# Minibinder mutations against a DUF1285 domain-containing protein

The target was a DUF1285 domain-containing protein from Pseudomonadota, possibly one domain of a longer chain. Its site combined a helical patch rich in leucine and phenylalanine with neighbouring strands and loops, edged by charged side chains.

Target sequence: MAIAADGTWYHEGVPIKRTELWQLFAGILRREGDSEFYLVTPVEKCRVKVVLHPLIIIDFSSSVGTDGPQLSASLNAGGCFPVSADYPLKPESRAGGAAYIELPHGLTALCSRSAWYRLVDMADEAHSIVSHGSRFFLA

Starting 66-residue minibinder: GPPMTEEQKEVARKAAELIKLLKAGVGVPLEDVIEVLMSPELSEELFQKLLEAFRNHLAEYFPFNQ

Structure prediction before any mutation:
Amino acid sequence: MAIAADGTWYHEGVPIKRTELWQLFAGILRREGDSEFYLVTPVEKCRVKVVLHPLIIIDFSSSVGTDGPQLSASLNAGGCFPVSADYPLKPESRAGGAAYIELPHGLTALCSRSAWYRLVDMADEAHSIVSHGSRFFLA
Amino acid sequence: GPPMTEEQKEVARKAAELIKLLKAGVGVPLEDVIEVLMSPELSEELFQKLLEAFRNHLAEYFPFNQ
């Protein structure tokens, strides 16, 4: 099992085209104490080669709450996470200056190209994003 | 419609056995589940049943949010 840099899941070199299937696998994906990724079931754990990041941010949604801007990241595997101190955005130098979000279970999600350009367009003059009361630098 | 091929029958038998085990809370090898779910010979009905049985089995093991 492998996850390519673009987020595509492969089983024995064959892409998993059924969205429901690889999304289910994403729900059991864990980064362990050896910094390796595994699919974990009740009876085994199976290593997954992750080329860059295991997941992809496909979009952001924003709103303004009583405590200021609130940014939420939508993932290719489903679900949304608030860009916050608990789920921080960080720069990714390997992917040409993109950003990624830290997630539960040691997982991360890299901005898609379109999500990255949206994020850059929202950034202030200090190349940062304010969300849920915290400031995150994109560089 | 046309009768099932021998390959379709074999994949259906494997799927039915995996579904039975998963619903009983019996762990199954991940590779066996993947092989059946990725088979082009698996009917859409059995794909959805096996996927749901596997999802429910895992949810009891991993009570989690995404």
């Amino acid at each position: 099992m492998a996850i390519a840099a673009d987020g595509t899941w492969y089983h024995e070199g064959v892409p998993i085209k059924r969205t429901e299937l690889w999304q289910l696998f994403a729900g059991i994906l864990r980064r362990e104490g050896d910094s390796e990724f595994y699919l974990v079931t009740p009876v085994e754990k199976c290593r997954v080669k992750v080329v860059l990041h295991p997941l992809i941010i496909i979009d952001f949604s924003s709103s303004v709450g009583t405590d200021g801007p609130q940014l939420s990241a939508s993932l290719n595997a489903g679900g949304c996470f608030p860009v916050s101190a608990d789920y921080p955005l960080k720069p990714e130098s390997r992917a040409g200056g993109a950003a990624y979000i830290e997630l539960p279970h040691g997982l991360t999600a890299l901005c898609s190209r379109s999500a990255w350009y949206r994020l850059v367009d929202m950034a202030d003059e200090a190349h940062s994003i304010v969300s849920h009361g915290s400031r995150f630098f994109l560089a | 419609g046309p009768p099932m091929t021998e390959e379709q029958k074999e994949v259906a038998r494997k799927a039915a056995e995996l579904i039975k085990l998963l619903k009983a809370g019996v762990g199954v090898p991940l590779e066996d589940v993947i092989e059946v779910l990725m088979s082009p010979e698996l009917s859409e009905e059995l794909f959805q049943k096996l996927l749901e049985a596997f999802r429910n089995h895992l949810a009891e093991y991993f009570p989690f949010n995404q």

The binder faced the site mainly with helices 2 and 3. Each step mutated the incumbent, the best design up to that point. However plausible, all structures and binding effects here were predicted, not measured.

## Step 1: L30K/L51A/F54T/Q66W

Binder L30 lay against target L39, T41 and C46, L51 against target E20, L21 and L24, and F54 against target L24; Q66 was free. The variant was flagged as probably binding more loosely than the incumbent. Binder W66 reached a patch around target F81, but A51 only grazed target L24, and K30 brought charge among hydrophobic residues. Poorer nonpolar packing likely outweighed the gain.

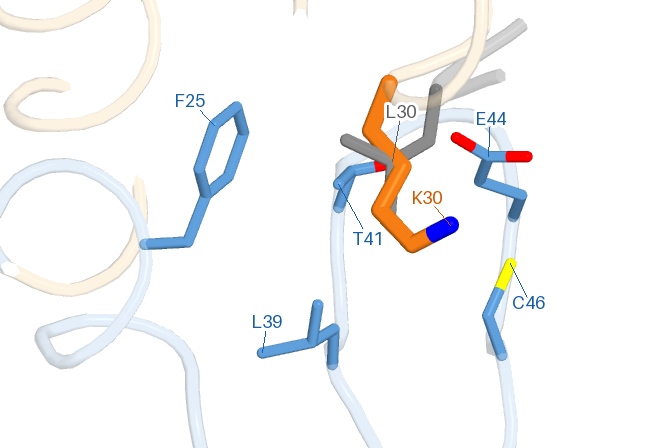
L30K near target F25, L39 and C46, with the old side chain gray, the new one orange and target residues blue. These views use one predicted model apiece and draw its polar contacts as dashes; the text counts only contacts that most of the models share.

## Step 2: Y61D/F64Y

Binder Y61 rested on target P42, and F64 brushed target G27 and R30. With both mutations in place, predicted binding was about the same. Binder D61 nearly let go of target P42 while Y64 settled on target R30, suggesting minor or offsetting effects.

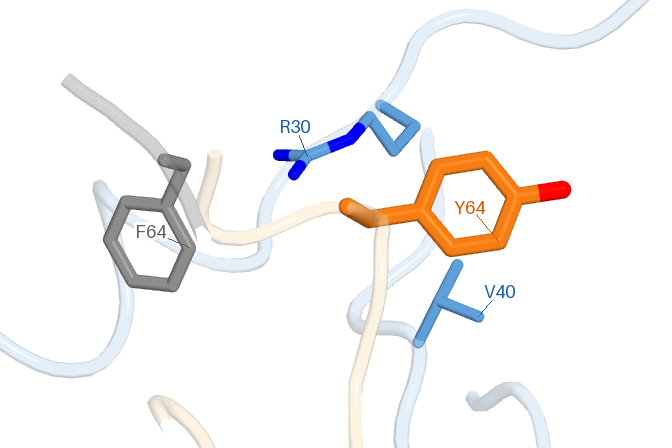
F64Y near target R30 and V40, with the old binder superposed on the new pose.

## Step 3: E35R/L51F

Binder E35 had no stable partner, and L51 covered target E20, L21 and L24. Predicted recognition of the target was better, and this variant became the incumbent. Binder R35 formed a salt bridge with target E12, and F51 offered leucine's former partners a broader face. Either could have helped, despite binder Q48 losing its hydrogen bond to target E20.

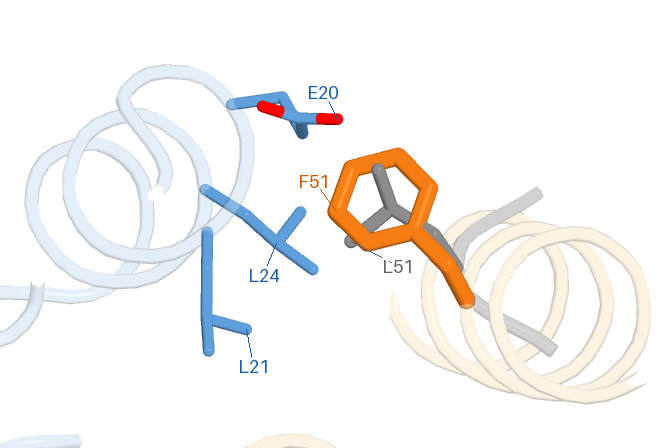
L51F beside target E20, L21 and L24.

## Step 4: F54L/E60V/Y61D/Q66Y

Binder F54 touched target L24 and Y61 target P42; E60 was free, and Q66 skimmed target R30, F81 and H105. Next to the incumbent, the variant was predicted to bind equally well. Binder L54 kept the hydrophobic contact, apparently an adequate substitute. Binder D61 lost its partner, V60 brushed target G27 and I28, and Y66 found target P82.

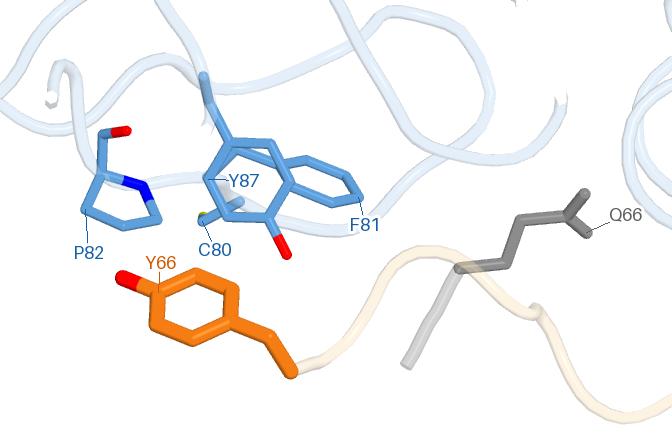
Q66Y near target F81 and P82, with the old binder superposed on the new pose.

## Step 5: I34F/F54S

Binder I34 sat against target M1, H11 and F25, and F54 against target L24. What followed was a large impairment of predicted binding. Binder F34 kept the same partners, whereas S54 hardly reached target L24. Serine may have left a hydrophobic gap, though crowding by F34 could also have contributed.

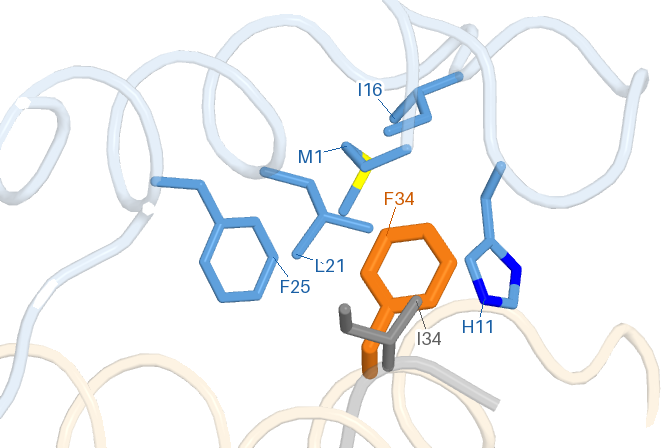
I34F beside target M1, H11 and F25.

## Step 6: I34F/F47N/F54W/H57I

Binder I34 contacted target M1, H11 and F25; F47, target R18 and E20; F54, target L24; and H57, target P42. These mutations disfavored binding in the prediction. Binder F34 extended to target I16 and L21, W54 switched to target F25, N47 hydrogen-bonded to target R18, and I57 drew back. The bulkier rings may have displaced neighbours, since binder L37 lost target L21.

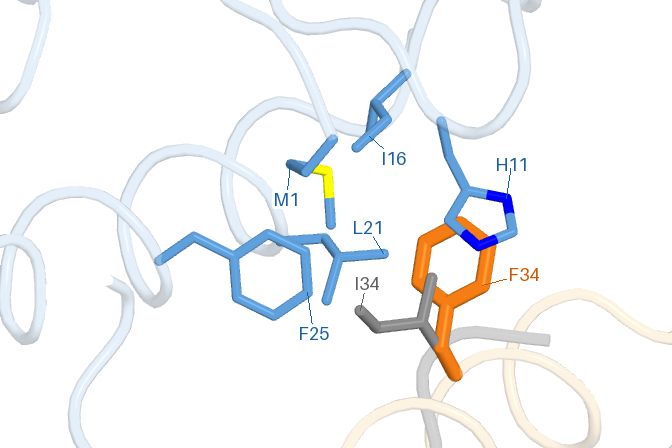
I34F among target H11, I16, L21 and F25.

## Step 7: E60D/F62V

Neither binder E60 nor F62 held a lasting contact in the incumbent. The pair was flagged as probably indistinguishable from it in binding. Both replacements also stayed clear of the target, which likely explained the tolerance.

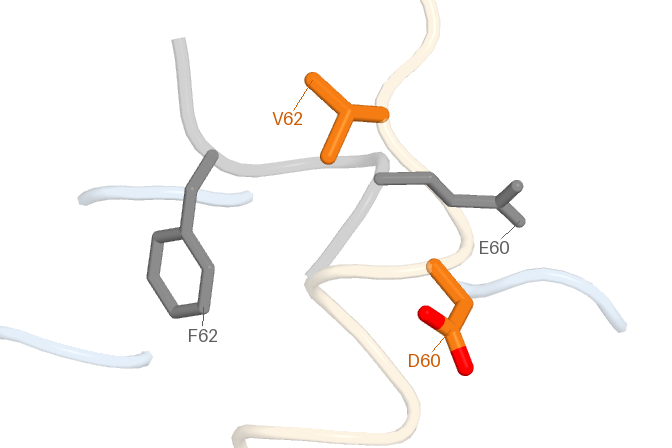
F62V and E60D, with the old binder superposed on the new pose and no target residue near enough to draw.

## Step 8: L30R/I34Q

Binder L30 nestled against target L39, T41 and C46, and I34 against target M1, H11 and F25. With these mutations, computed binding was weaker. Binder R30 kept a backbone hydrogen bond to target E44 but traded leucine's packing partners for target F25. Binder Q34 hydrogen-bonded to target H11, while the salt bridge to target E12 disappeared. Arginine probably suited this nonpolar patch poorly.

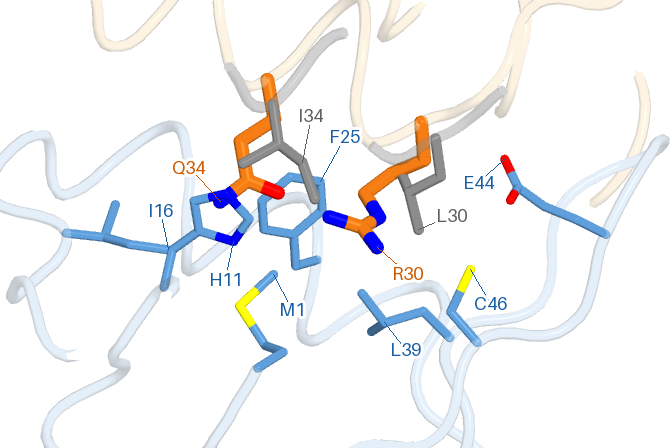
L30R and I34Q near target H11, F25, L39 and E44.

## Step 9: V28I/I34N

Binder V28 grazed target V43 and E44, while I34 touched target M1, H11 and F25. Predicted recognition was intact. Binder I28 remained marginal, and N34 stayed against target H11 and F25, hydrogen-bonding to the histidine. Position 34 apparently could accommodate a compact polar residue.

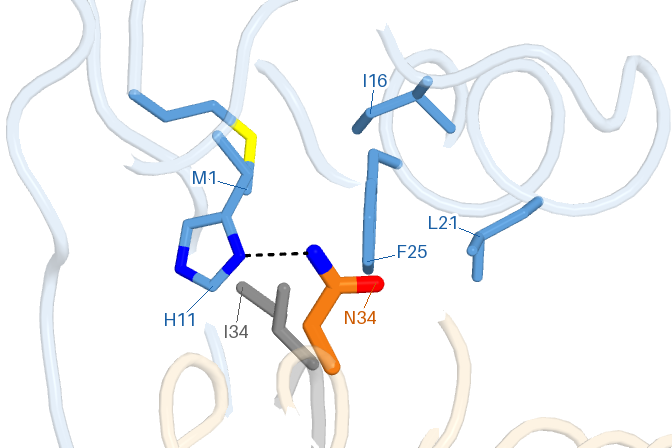
I34N beside target H11 and F25.

## Step 10: G27R/E31Q/I34A/Q66N

Binder G27 skimmed target V43, E31 hydrogen-bonded to target H11, I34 met target M1, H11 and F25, and Q66 made only glancing contacts. The variant was predicted to bind worse than the incumbent. Binder R27 lay on target V43, Q31 and A34 stayed on target H11, and N66 came free. Binder L58 lost target T41, but the contacts gave no clear explanation.

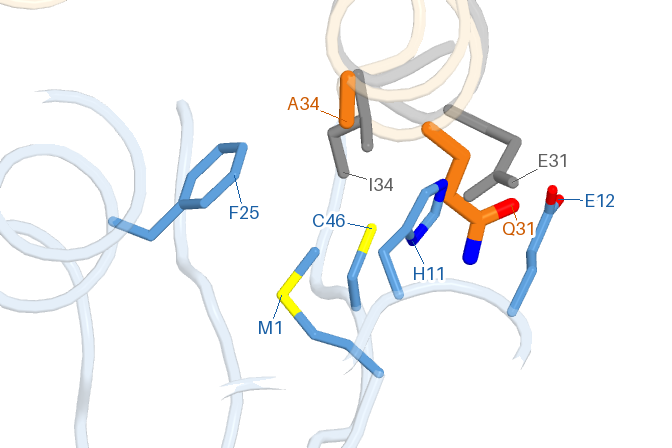
I34A and E31Q near target H11, F25 and C46.

## Step 11: P29R/F62S

Binder P29 brushed target E44, and F62 had no regular partner. The change had no net effect on modelled binding. Binder R29 formed no salt bridge with that glutamate, and S62 touched target G27. Both loop positions seemed peripheral.

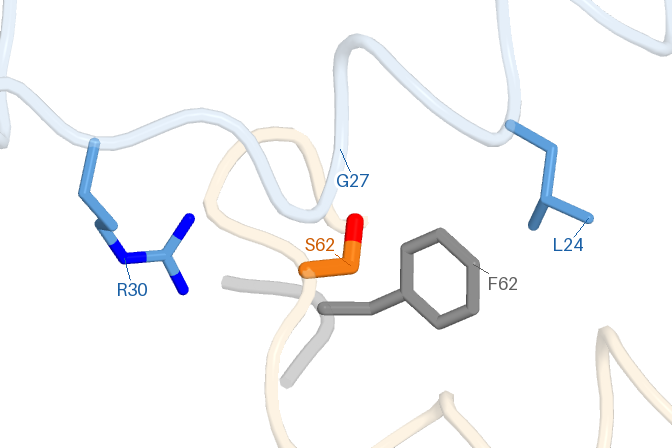
F62S near target L24, G27 and R30.

## Step 12: R35E/F54R/P63L/Q66L

Binder R35 paired with target E12 and F54 rested on target L24; P63 and Q66 only skimmed the surface. These mutations strongly disfavored predicted binding. Binder E35 faced a like charge, and R54 largely left the leucine. Both losses likely outweighed binder L63's backbone hydrogen bond to target G27 and packing against target R30 and H105. Binder L66 was free.

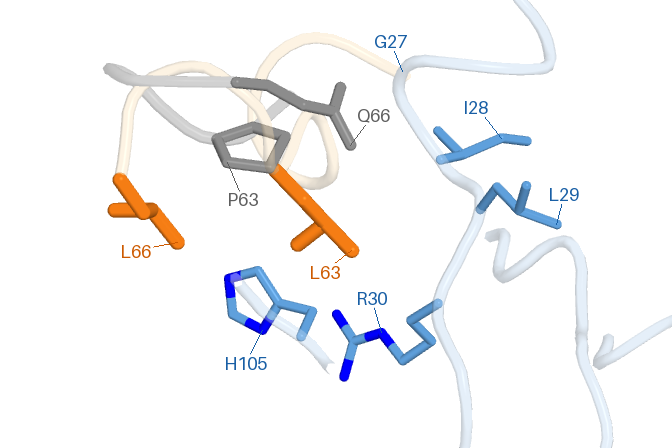
Q66L and P63L near target G27, R30 and H105, with the old binder superposed on the new pose.

## Step 13: I34A/Q48R/F54Y/Y61W

Binder I34 touched target M1, H11 and F25, Q48 grazed target R18 and E20, F54 met target L24, and Y61 met target P42. Flagged as probably tighter, this variant became the incumbent. Binder R48 formed a salt bridge with target E20 despite nearby target R18. Binder A34 retained target H11 and F25, Y54 lightly touched target L24, F25 and T41, and W61 covered the proline. The charge pair and larger ring may have helped, but no mutation was isolated.

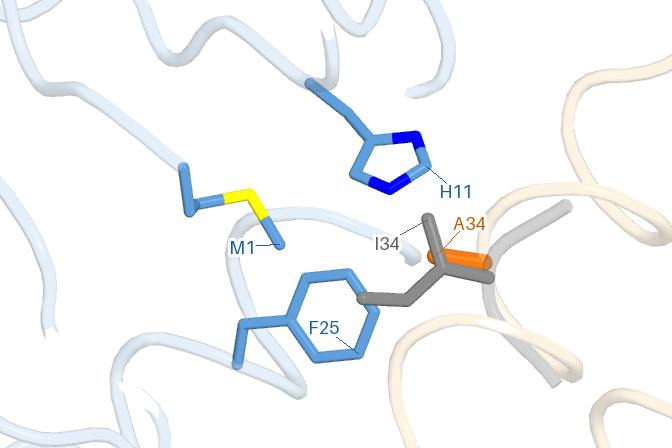
I34A near target M1, H11 and F25.

## Step 14: L30V/A34K

Binder L30 contacted target F25, L39 and T41, and A34 target H11 and F25. With both replaced, expected binding was weaker. Binder V30 exchanged target L39 and T41 for target E44 and C46, and K34 reached target M1 without forming a salt bridge. Valine may have been too short, or lysine's charge poorly accommodated.

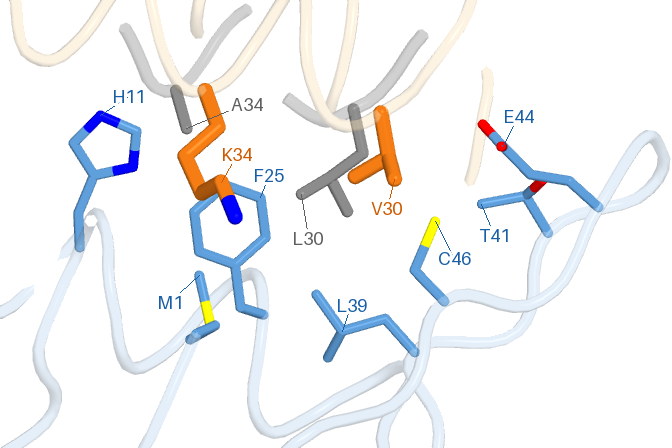
L30V and A34K near target H11, F25, L39 and C46.

## Step 15: E31N/A34Y/R55I/F64V

Binder E31 lay near the like-charged target E12, A34 on target H11 and F25, and R55 on target L24; F64 was free. Predicted recognition was poorer. Binder N31 hydrogen-bonded to target H11, while I55 and V64 changed little. Binder Y34 spread onto target I16 and L21, and binder M38 left target H11, V14 and I16, suggesting that the ring had crowded it out.

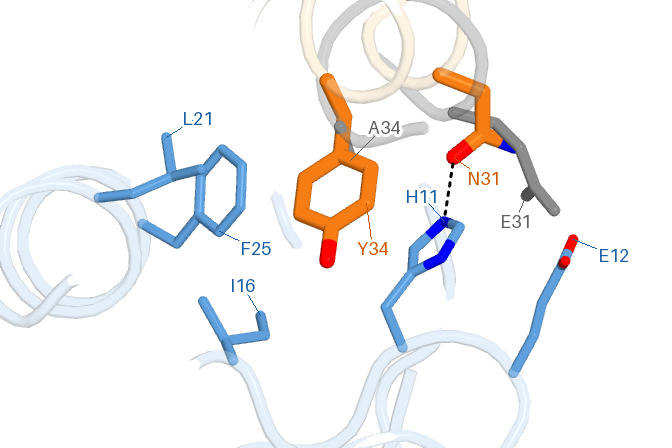
A34Y and E31N near target H11, E12, I16 and F25.

## Step 16: M38Q/E44D/R48N/L58K

Binder M38 lay across target H11, V14 and I16, and L58 across target L24, I28 and T41. Binder E44 and R48 paired with target R18 and E20, respectively. The variant was predicted to bind worse. Binder D44 kept its salt bridge, N48 did not, and K58 lost target T41. Binder Q38 shifted toward target L21 and hydrogen-bonded to the target P15 backbone. Putting polar groups in two hydrophobic patches was the likely cost.

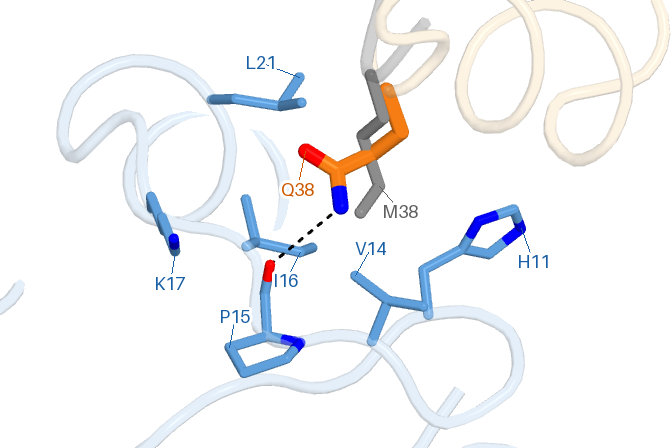
M38Q near target P15, I16 and L21.

## Step 17: E31D/F51H/L58E/F62L

Binder E31 neighboured target E12, F51 covered target E20, L21 and L24, L58 met target L24, I28 and T41, and F62 grazed target V40. The predicted consequence was impaired binding. Binder H51 hydrogen-bonded to the target E20 backbone but lost target L21, and E58 retained only target I28. Binder D31 bonded to target H11, and L62 stayed marginal. The hydrogen bonds apparently could not replace nonpolar packing.

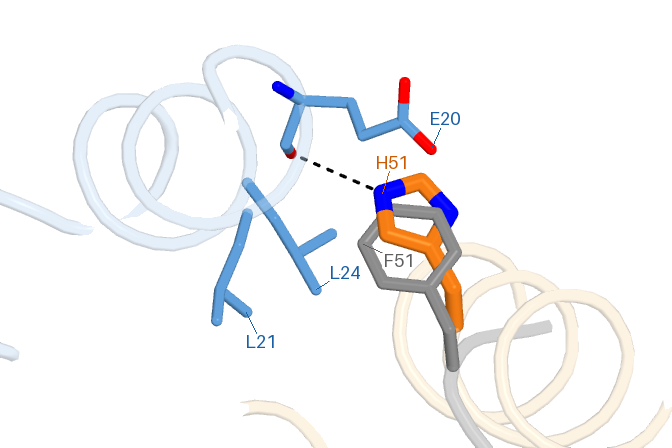
F51H beside target E20, L21 and L24.

## Step 18: E6P/R48E/H57G/F62Q

Binder E6 was away from the interface, R48 paired with target E20, and H57 and F62 brushed target P42 and V40, respectively. The mutations had a neutral influence on predicted binding. Binder P6, E48 and G57 made no lasting contact, and Q62 very little. The lost salt bridge therefore seemed dispensable, perhaps because repulsion from target R18 vanished with it.

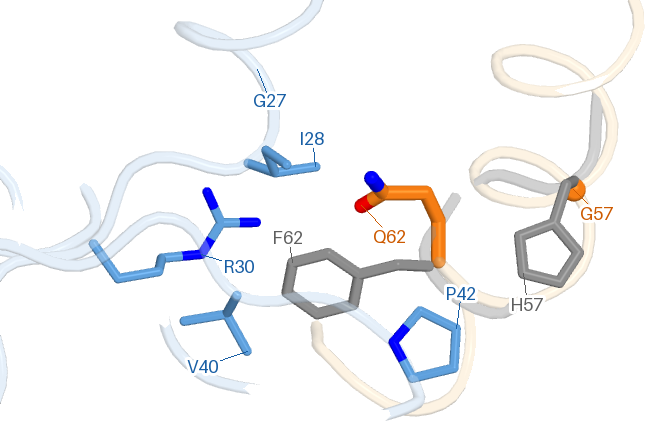
F62Q and H57G near target G27, I28 and P42.

## The best design and what the target favored

The step 13 design ranked best, carrying I34A/E35R/Q48R/L51F/F54Y/Y61W. It was predicted to bind better than the start, with a confidently modelled interface.

Final sequence: GPPMTEEQKEVARKAAELIKLLKAGVGVPLEDVARVLMSPELSEELFRKLFEAYRNHLAEWFPFNQ

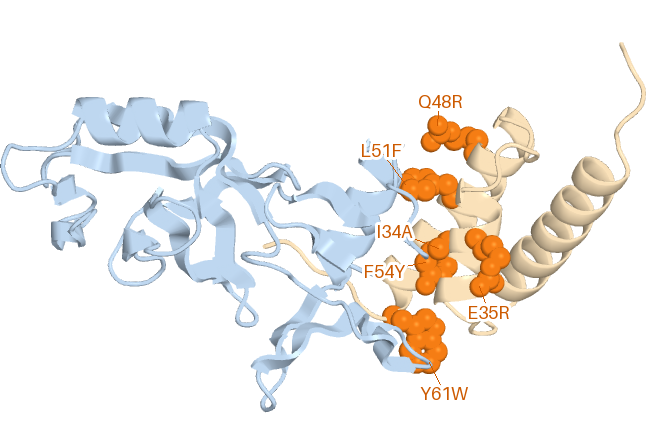
The final complex, with the target pale blue, the binder pale orange and side chains differing from the start as orange spheres.

Because mutations came in groups, single-position preferences remained inferences. On binder helix 2, the predictions favored leucine at 30 against target F25, L39 and T41, a compact residue at 34 beside target H11, methionine at 38 over target V14 and I16, and arginine at 35 opposite target E12.

On binder helix 3, they favored hydrophobic cover around target L21, L24 and I28: phenylalanine at 51, tyrosine, phenylalanine or leucine at 54, and leucine at 58. An acidic residue at 44 paired with target R18. Binder positions 48, 57 and 60–62 were more permissive.

The binder changes to avoid, by these predictions, were charge at 30 or 58, aromatic or long side chains at 34, alanine or histidine at 51, and serine, threonine, arginine or tryptophan at 54. Extra contacts from the binder's tail did not rescue designs that gave up the central hydrophobic packing.